# A nanobody against a Bradymonadales polyhydroxyalkanoic acid system protein

The surface covered by this nanobody was mostly helical: a long stretch that mixed acidic side chains with small alanines and glycines, and beside it a patch from the end of the chain. It belonged to a polyhydroxyalkanoic acid system protein from Bradymonadales. Every structure and binding outcome here was computed, and nothing was measured.

The target sequence: MSDISIKRPHGMNTEEAKAKVHGIVADIEGEFPSLVNNISWNDDKSHAKVKGKGFTGQFQVTDSDVMIDIDLSLFARPFKGKVEERIVSRMSEYFG

The starting nanobody: EVQLVESGGGVVQPGGSLRLSCAASGFTFSSYIMYWYRQAAGIERELIASIARYGSAFYVDSVKGRFTISRDNSENTMYLQMNSLRAEDTGLYYCAAFGPDGSYPKEIYWGQGTLVTVSS

Backbone model:
Amino acid sequence: MSDISIKRPHGMNTEEAKAKVHGIVADIEGEFPSLVNNISWNDDKSHAKVKGKGFTGQFQVTDSDVMIDIDLSLFARPFKGKVEERIVSRMSEYFG
Amino acid sequence: EVQLVESGGGVVQPGGSLRLSCAASGFTFSSYIMYWYRQAAGIERELIASIARYGSAFYVDSVKGRFTISRDNSENTMYLQMNSLRAEDTGLYYCAAFGPDGSYPKEIYWGQGTLVTVSS
């Protein structure tokens, strides 16, 4: 079970939702380049795996929803609330 | 007032190239994800590419490998380099902006479009 798990409807066509999720993932990498080690996307860009210092994350887009799952290392867990708050804020910026 | 102005469209032969520009004003361009859409006759506008604030790009399959999106945040301008153009690329090309903070704009803003015609 992930430390942070968020699911919300995106209310748009799937390709637009994928583009916005791509933007969120790219923003995380750009804002925190020393923390993000690797980003890998599946073939149709519906699923991203992000590996970083103290966390791993998965971003998924279905025809109706965006889903985000973050696992934090033991030493990063005290920051769970702040990490979750940041993700919710980003989701509100892109999806309303 | 948000303004997006597309330019660079024209008539080109199949296999040719065009470079489109989208000049932006009225918002902090560097804070926004920018998008290219196109609309062929009788079809709804379709997303073709987007570019994140720091330059990471997303492409739909139909243009991947042929089109390149880029941005120059110092010039408030986004570009679309279109290579290996085909007849099915004919249409009106729009840039769009949707910001990561909801203080600007509340909806996707559209330019007037620039026409690309690929004729054999």
């Amino acid at each position: 079970m992930s430390d942070i798990s968020i699911k919300r409807p995106h209310g748009m066509n799937t390709e637009e939702a994928k583009a916005k999720v791509h933007g969120i993932v790219a923003d995380i990498e750009g804002e925190f380049p020393s923390l993000v080690n690797n980003i890998s996307w599946n073939d149709d860009k519906s699923h991203a795996k992000v590996k970083g210092k103290g966390f791993t994350g998965q971003f998924q887009v279905t025809d109706s929803d965006v889903m985000i799952d973050i696992d934090l290392s033991l030493f990063a867990r005290p920051f769970k609330g702040k990490v979750e708050e940041r993700i919710v804020s980003r989701m509100s910026e892109y999806f309303g | 007032e948000v303004q997006l102005v597309e330019s660079g469209g024209g008539v080109v032969q199949p296999g040719g190239s065009l470079r489109l520009s989208c000049a932006a004003s009225g918002f902090t361009f560097s804070s926004y994800i920018m998008y290219w859409y196109r609309q062929a006759a009788g079809i709804e506008r379709e997303l073709i590419a987007s570019i994140a604030r720091y330059g990471s790009a997303f492409y739909v399959d139909s243009v991947k490998g042929r089109f390149t999106i880029s941005r120059d945040n110092s010039e408030n301008t986004m570009y679309l380099q279109m290579n290996s153009l085909r007849a099915e690329d004919t249409g009106l090309y729009y840039c769009a902006a949707f910001g990561p903070d909801g203080s600007y704009p509340k909806e996707i803003y559209w330019g007037q479009g620039t026409l690309v015609t690929v004729s054999s």

Residues are numbered sequentially along each chain, not by an antibody scheme. At the start, the binder's CDR2 loop lay along the target from K18 to E31, and framework residues Y37 and L47 met target E16. I33 in CDR1, with F98 and P100 in CDR3, gathered around target Y94. In each trial, a script made substitutions in the parent sequence, meaning the best design up to that point.

## The edge of CDR3 and the CDR2 loop

Trial 1 made K106P in CDR3, and predicted affinity declined from that of the parent sequence. The lysine had no steady partner on the target, and the proline variant could not be placed with confidence, so the contacts did not explain the loss.

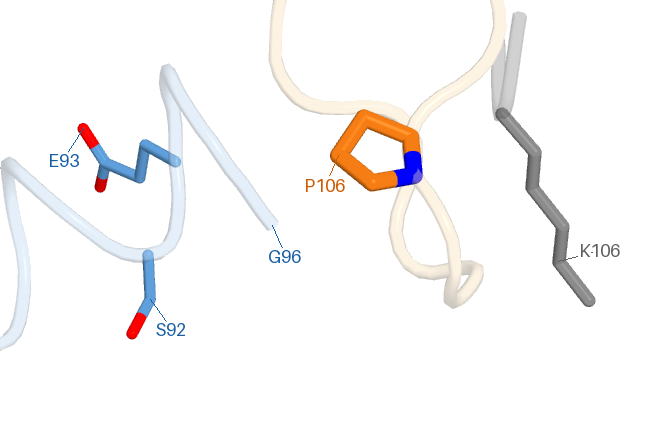
K106P is overlaid on the earlier pose near target S92, E93 and G96, with the old side chain gray, the new one orange and target residues blue. Dashes in these pictures mark polar contacts in a single prediction; the text goes by what most predictions agree on, which may be fewer bonds.

Trial 2 made Y54R in CDR2, which the model suggested left affinity lower than before. The tyrosine had rested against target D27, G30 and E31. Arginine might seem a natural partner for those acids, but no reliable pose emerged. Perhaps a flat ring covered the glycine better in this setting.

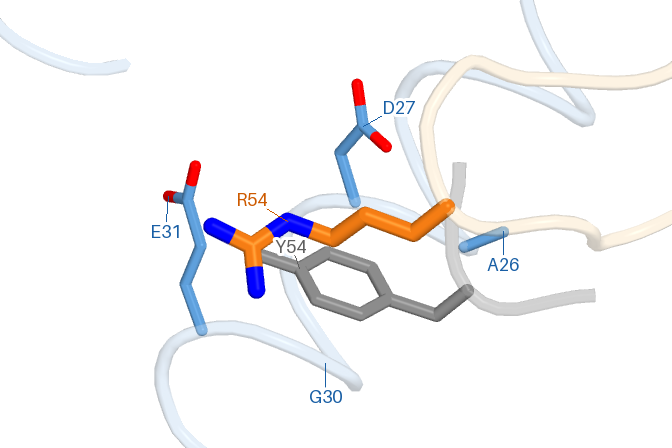
Y54R is shown with target A26, D27, G30 and E31.

In trial 3, the computed verdict on A57Y in CDR2 was reduced binding. The alanine had made a backbone hydrogen bond to target H22. A bulky ring may have disturbed that close approach, although the variant's placement was too uncertain to tell.

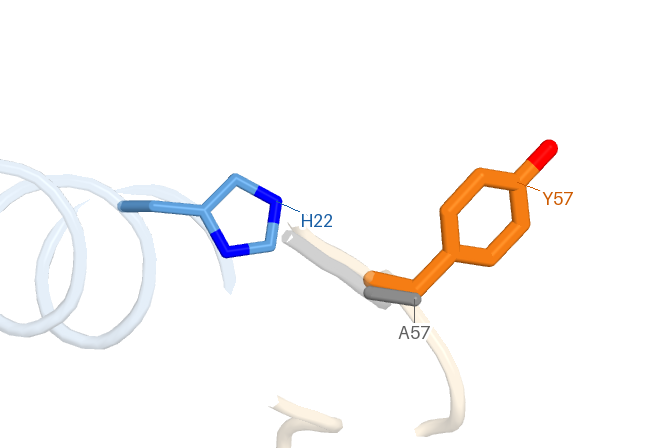
A57Y is shown beside target H22.

Trial 4 combined A52S, S56H and A57Y in CDR2, and predicted affinity fell sharply. Binder A52 had only grazed target G23, A26 and D27, while S56 and A57 had hydrogen-bonded to target H22. Crowding around that histidine was plausible, but without a dependable pose the cause remained open.

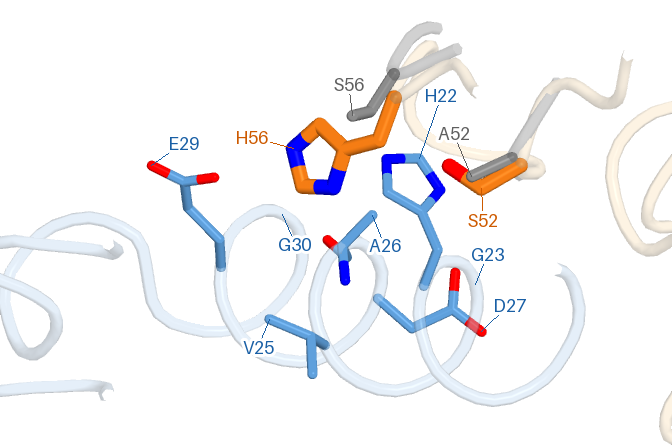
S56H and A52S are overlaid on the earlier pose near target H22, G23, A26 and D27.

## The helical face from E15 to E31

Trial 5 brought A52Y and F58Y in CDR2 together with F98H in CDR3, and predicted affinity improved. Where alanine had hardly reached, Y52 lay against target H22, G23 and A26 and hydrogen-bonded to the backbone of A19. Small residues on a helix leave room for a ring and expose the backbone to its hydroxyl.

Binder Y58 stayed on target A19 and H22 and added a hydrogen bond to E15, though it no longer leaned on K18 and K45. H98 kept the phenylalanine's contact with target Y94 but not with K20. Elsewhere, binder I33 lost its packing against G23, Y37 its packing against E16, and R53 its salt bridge to E31. The gain belonged to the substitutions as a group, and all three entered the parent sequence.

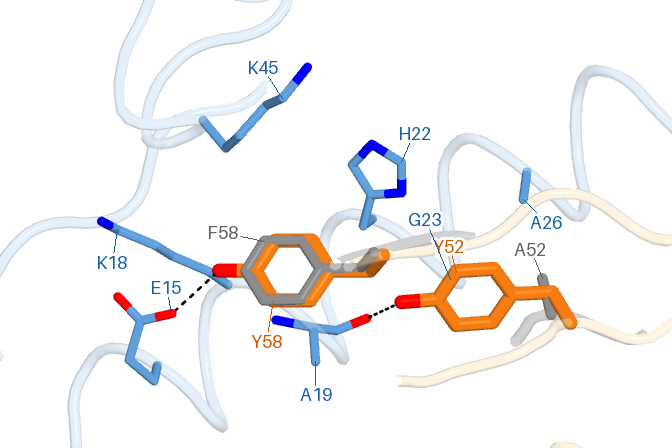
F58Y and A52Y are shown with target E15, A19, H22, G23 and A26.

Trial 6 made Y58R, and the model suggested far lower affinity. The tyrosine had bonded to target E15 while covering A19 and H22; the arginine variant found no convincing pose. Arginine could in principle pair with E15, but it removed the ring and probably brought positive charge near target K18 and K45.

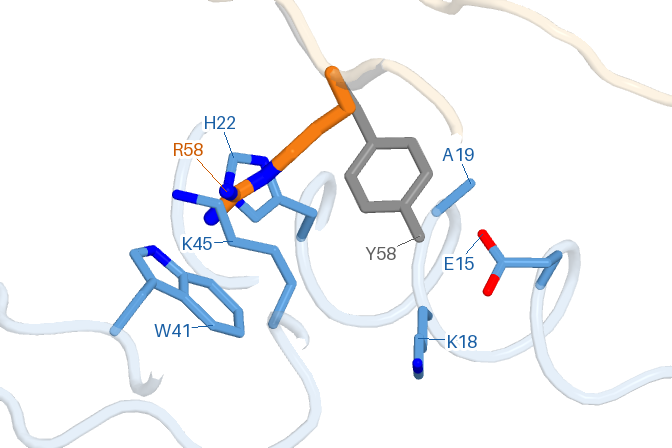
Y58R is overlaid on the earlier pose among target E15, K18, A19, H22 and K45.

In trial 7, the computed verdict on Y52A, Y54R and Y58F was greatly reduced binding. A52 merely brushed target H22 and A26, without the bond to A19. R54 left the tyrosine's patch at D27, G30 and E31 and just reached target E29. F58 lay against target K18, A19, H22 and K45 but could not bond to E15. The whole pose shifted, and binder K64 moved away from target K45. Any relief of that repulsion apparently counted for less than the thinner CDR2 contact.

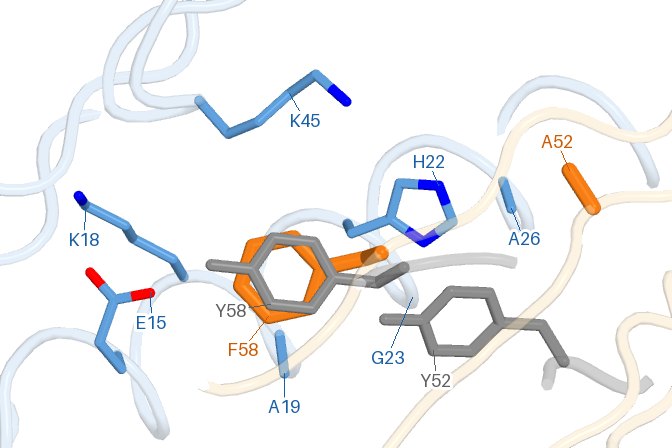
Y58F and Y52A are shown with target E15, A19, H22, A26 and K45.

Trial 8 made Y54R alone, now in the parent sequence from trial 5, and predicted affinity fell steeply. With the ring over target D27, G30 and E31 gone, the model again could not settle on a pose. Opposite charge alone did not seem to replace that packing.

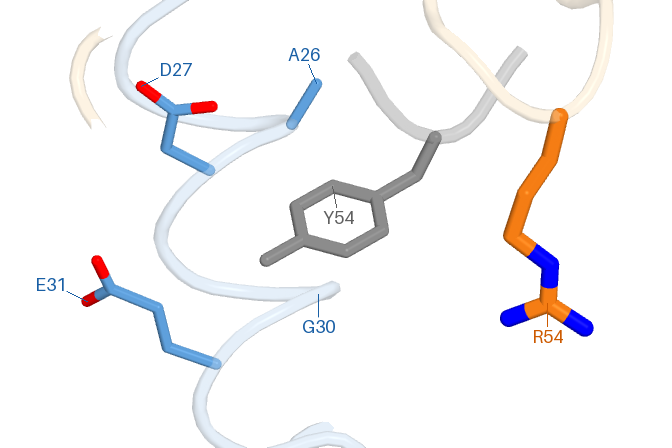
Y54R is shown near target D27, G30 and E31.

## CDR2 and the contacts near E93 and Y94

Trial 9 made I33V in CDR1, S56Y in CDR2 and Y104N in CDR3, with a large decline in predicted affinity. I33 had touched target Y94, Y104 had rested on target E93, and S56 had skimmed target A26. The substitutions trimmed side chains that packed and added bulk where there had been little contact. No trustworthy pose showed which mattered.

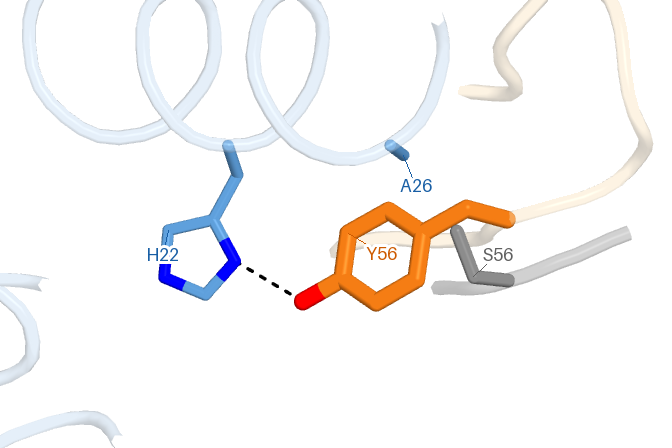
S56Y is shown with target H22 and A26.

Trial 10 combined Y52N, Y54N and Y104F, which the model suggested left affinity far lower. The binder gave up the rings covering the target helix from H22 to E31, along with the hydroxyl of the ring on target E93. Its placement was uncertain, but asparagine was probably too small and polar to cover the same surface.

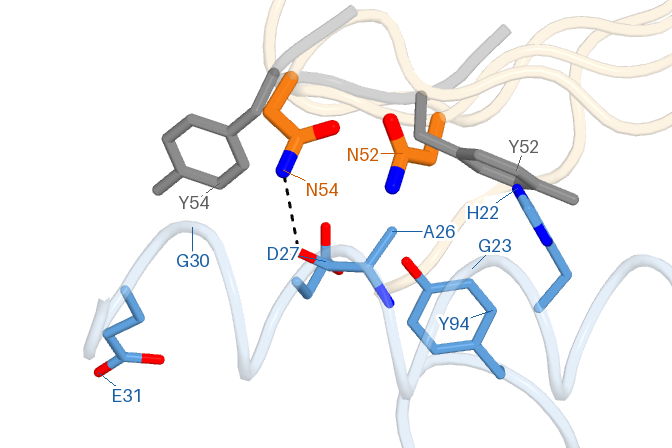
Y52N and Y54N are shown with target H22, G23, A26, D27, G30 and E31.

Trial 11 isolated Y52N, and the computed verdict was much weaker binding. This substitution alone was enough to leave the pose unresolved. Asparagine presumably could neither cover target H22, G23 and A26 as tyrosine had nor reach the A19 backbone, and its amide may have been left without partners.

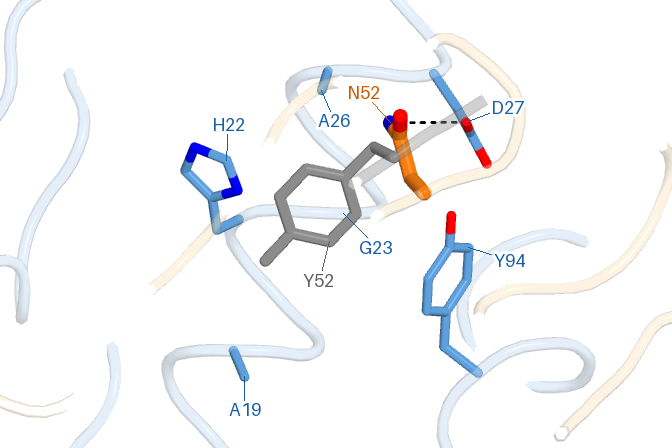
Y52N is shown with target A19, H22, G23 and A26.

For the trial 12 variant, carrying Y52T, Y54G and P100R, predicted affinity fell. Of the tyrosine's contacts, T52 kept only target G23. G54 made no lasting contact in place of those with target D27, G30 and E31. In CDR3, R100 found no partner, where proline had grazed target E93. Binder Y37 regained its packing on E16 and A57 its backbone bond to H22, apparently too little to compensate.

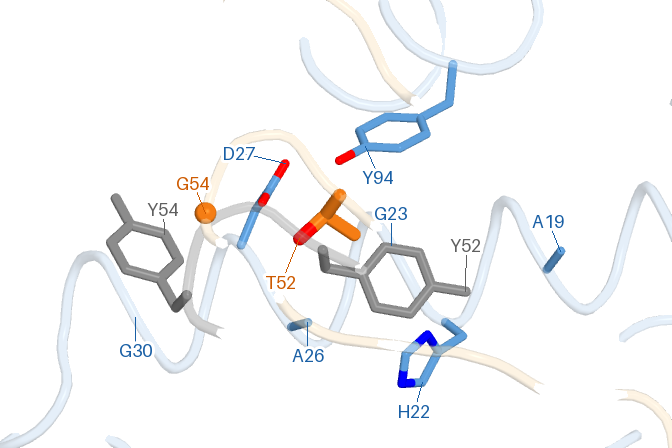
Y52T and Y54G are shown with target A19, G23, D27 and G30.

Trial 13 made I33P in CDR1, and predicted affinity improved greatly. Proline sat against target Y94, as isoleucine had, so the differences lay elsewhere. Binder H98 traded its contact with Y94 for a hydrogen bond to target K20, while binder Y37 and R53 gained packing against E16 and D27, respectively. Proline is compact and restricts the backbone, which may have let its neighbours seat better. I33P was carried into the parent sequence.

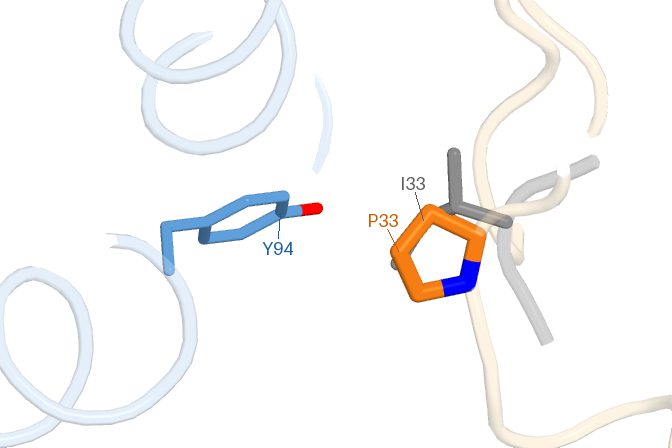
I33P is shown beside target Y94.

## Around D27, R90 and E15

Trial 14 combined R53E, Y54R and Y58F in CDR2, and the model suggested much lower affinity. R53 had formed salt bridges with target D27 and E93, despite lying near target R90. Glutamate would have faced those acids with a like charge. The variant also gave up the ring on target G30 and the hydroxyl bonded to E15, and it had no credible pose, so repulsion was only one possible cause.

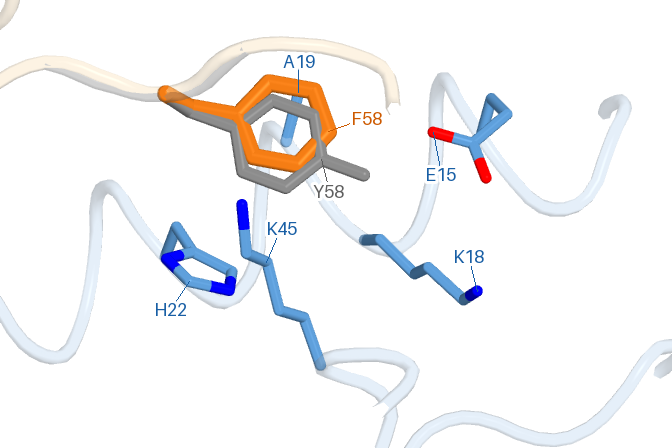
Y58F is overlaid on the earlier pose with target E15, K18, A19, H22 and K45.

In trial 15, the computed verdict on Y58F alone was essentially unchanged binding. In this parent sequence, Y58 lay against target K18, A19, H22 and K45. Phenylalanine kept all of that and lost only the hydrogen bond to E15. The ring therefore seemed to matter more than the hydroxyl, which pointed to the other substitutions as the trouble in trial 14. The parent sequence kept its tyrosine.

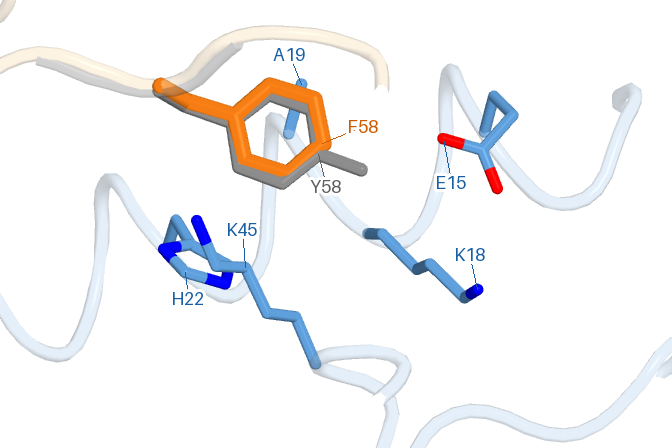
Y58F is shown among target E15, K18, A19, H22 and K45.

For the trial 16 variant, with Y52H, S56P and Y104I, predicted affinity dropped a long way. H52 lay on target G23, A26 and D27 and hydrogen-bonded to the G23 backbone, D27 and Y94, but it lost the tyrosine's hold on A19 and H22. P56 pressed on target A26, which serine had only brushed. I104 lost the tyrosine's contact with target G96, and binder R53 no longer packed against D27. The new hydrogen bonds may not have repaid the cost of burying polar groups, though the contacts singled out no cause.

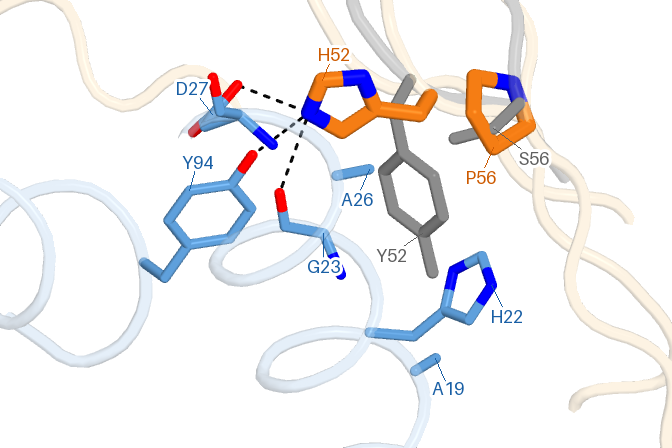
Y52H and S56P are shown with target H22, G23, A26, D27 and Y94.

Trial 17 made R53Y, and predicted affinity declined steeply. Tyrosine could not reproduce the arginine's salt bridges to target D27 and E93, and the variant could not be positioned reliably. Together with trial 14, this suggested that positive charge here was worth more than any repulsion from target R90.

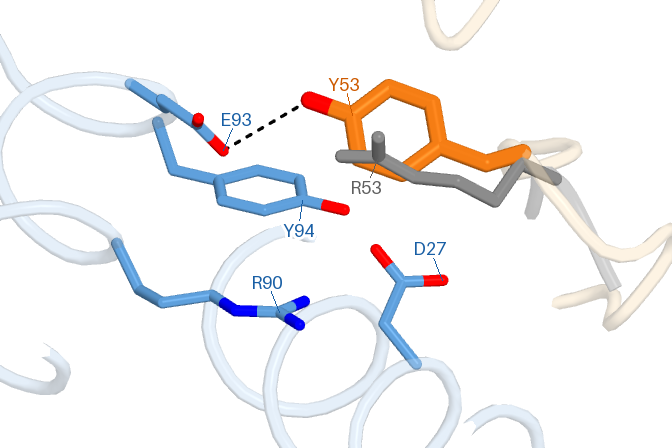
R53Y is shown with target D27, R90, E93 and Y94.

Trial 18 combined Y52A, Y54R and Y104G, which the model suggested left affinity about where it was. A52 gave up the tyrosine's broad contact and only skimmed target A26 and D27. R54 kept target G30, lost D27 and E31, and sat near the like charge of R90. G104 no longer reached target G96.

Meanwhile, binder S56 and A57 regained their hydrogen bonds to target H22, and P105 replaced K106 in packing against target E93. Those gains may have offset the losses, so the tyrosines at 52 and 54 did not appear indispensable in every setting. The parent sequence stayed as it was.

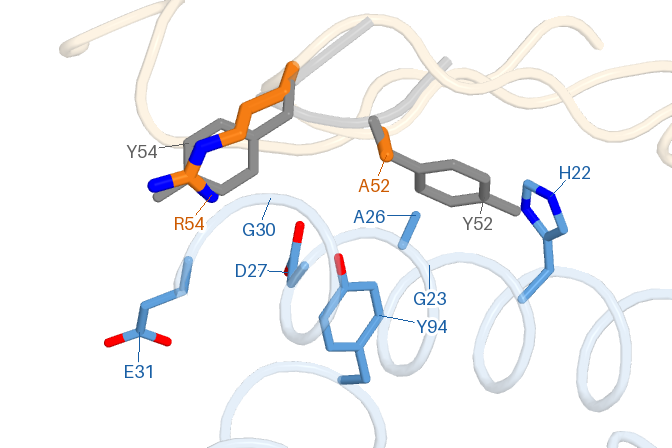
Y52A and Y54R are shown with target H22, A26, D27, G30 and E31.

## The whole interface

The best design overall came from trial 13 and carried I33P, A52Y, F58Y and F98H. Its interface was modelled with confidence, and it was predicted to bind far better than the starting nanobody.

Its sequence: EVQLVESGGGVVQPGGSLRLSCAASGFTFSSYPMYWYRQAAGIERELIASIYRYGSAYYVDSVKGRFTISRDNSENTMYLQMNSLRAEDTGLYYCAAHGPDGSYPKEIYWGQGTLVTVSS

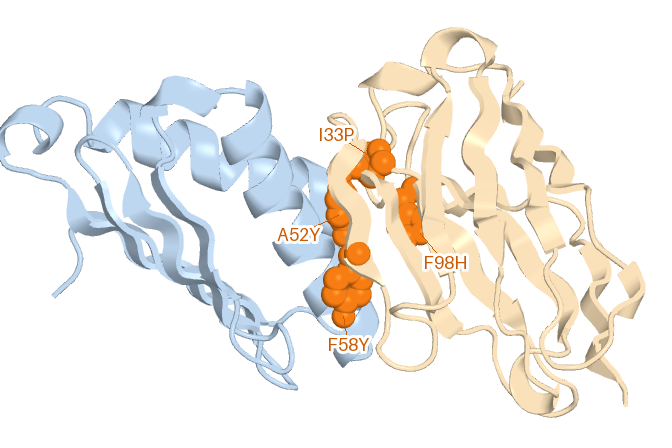
The final complex is shown with the target pale blue, the binder pale orange and the side chains that differ from the start as orange spheres.

So what did this target want from a binder? Along its helical face, the predictions favored aromatic rings in CDR2: tyrosine at 52 over target G23 and A26, tyrosine at 54 over G30, and either tyrosine or phenylalanine at 58 against A19 and H22. Among those rings, they favored arginine at 53, bridging target D27 and E93. Proline at binder position 33, against target Y94, gave the only predicted gain traceable to a single substitution. Binder H98 bonded to target K20, and Y37 and L47 covered E16, though none of these was tested alone.

The predictions argued against removing the positive charge at binder position 53, and against asparagine at 52, tyrosine at 57, arginine at 58 and proline at 106. Arginine at 54 was tolerated only in one combination, in which other contacts rearranged. Acidic as this surface was, the model generally preferred rings lying over its small residues to additional positive charge.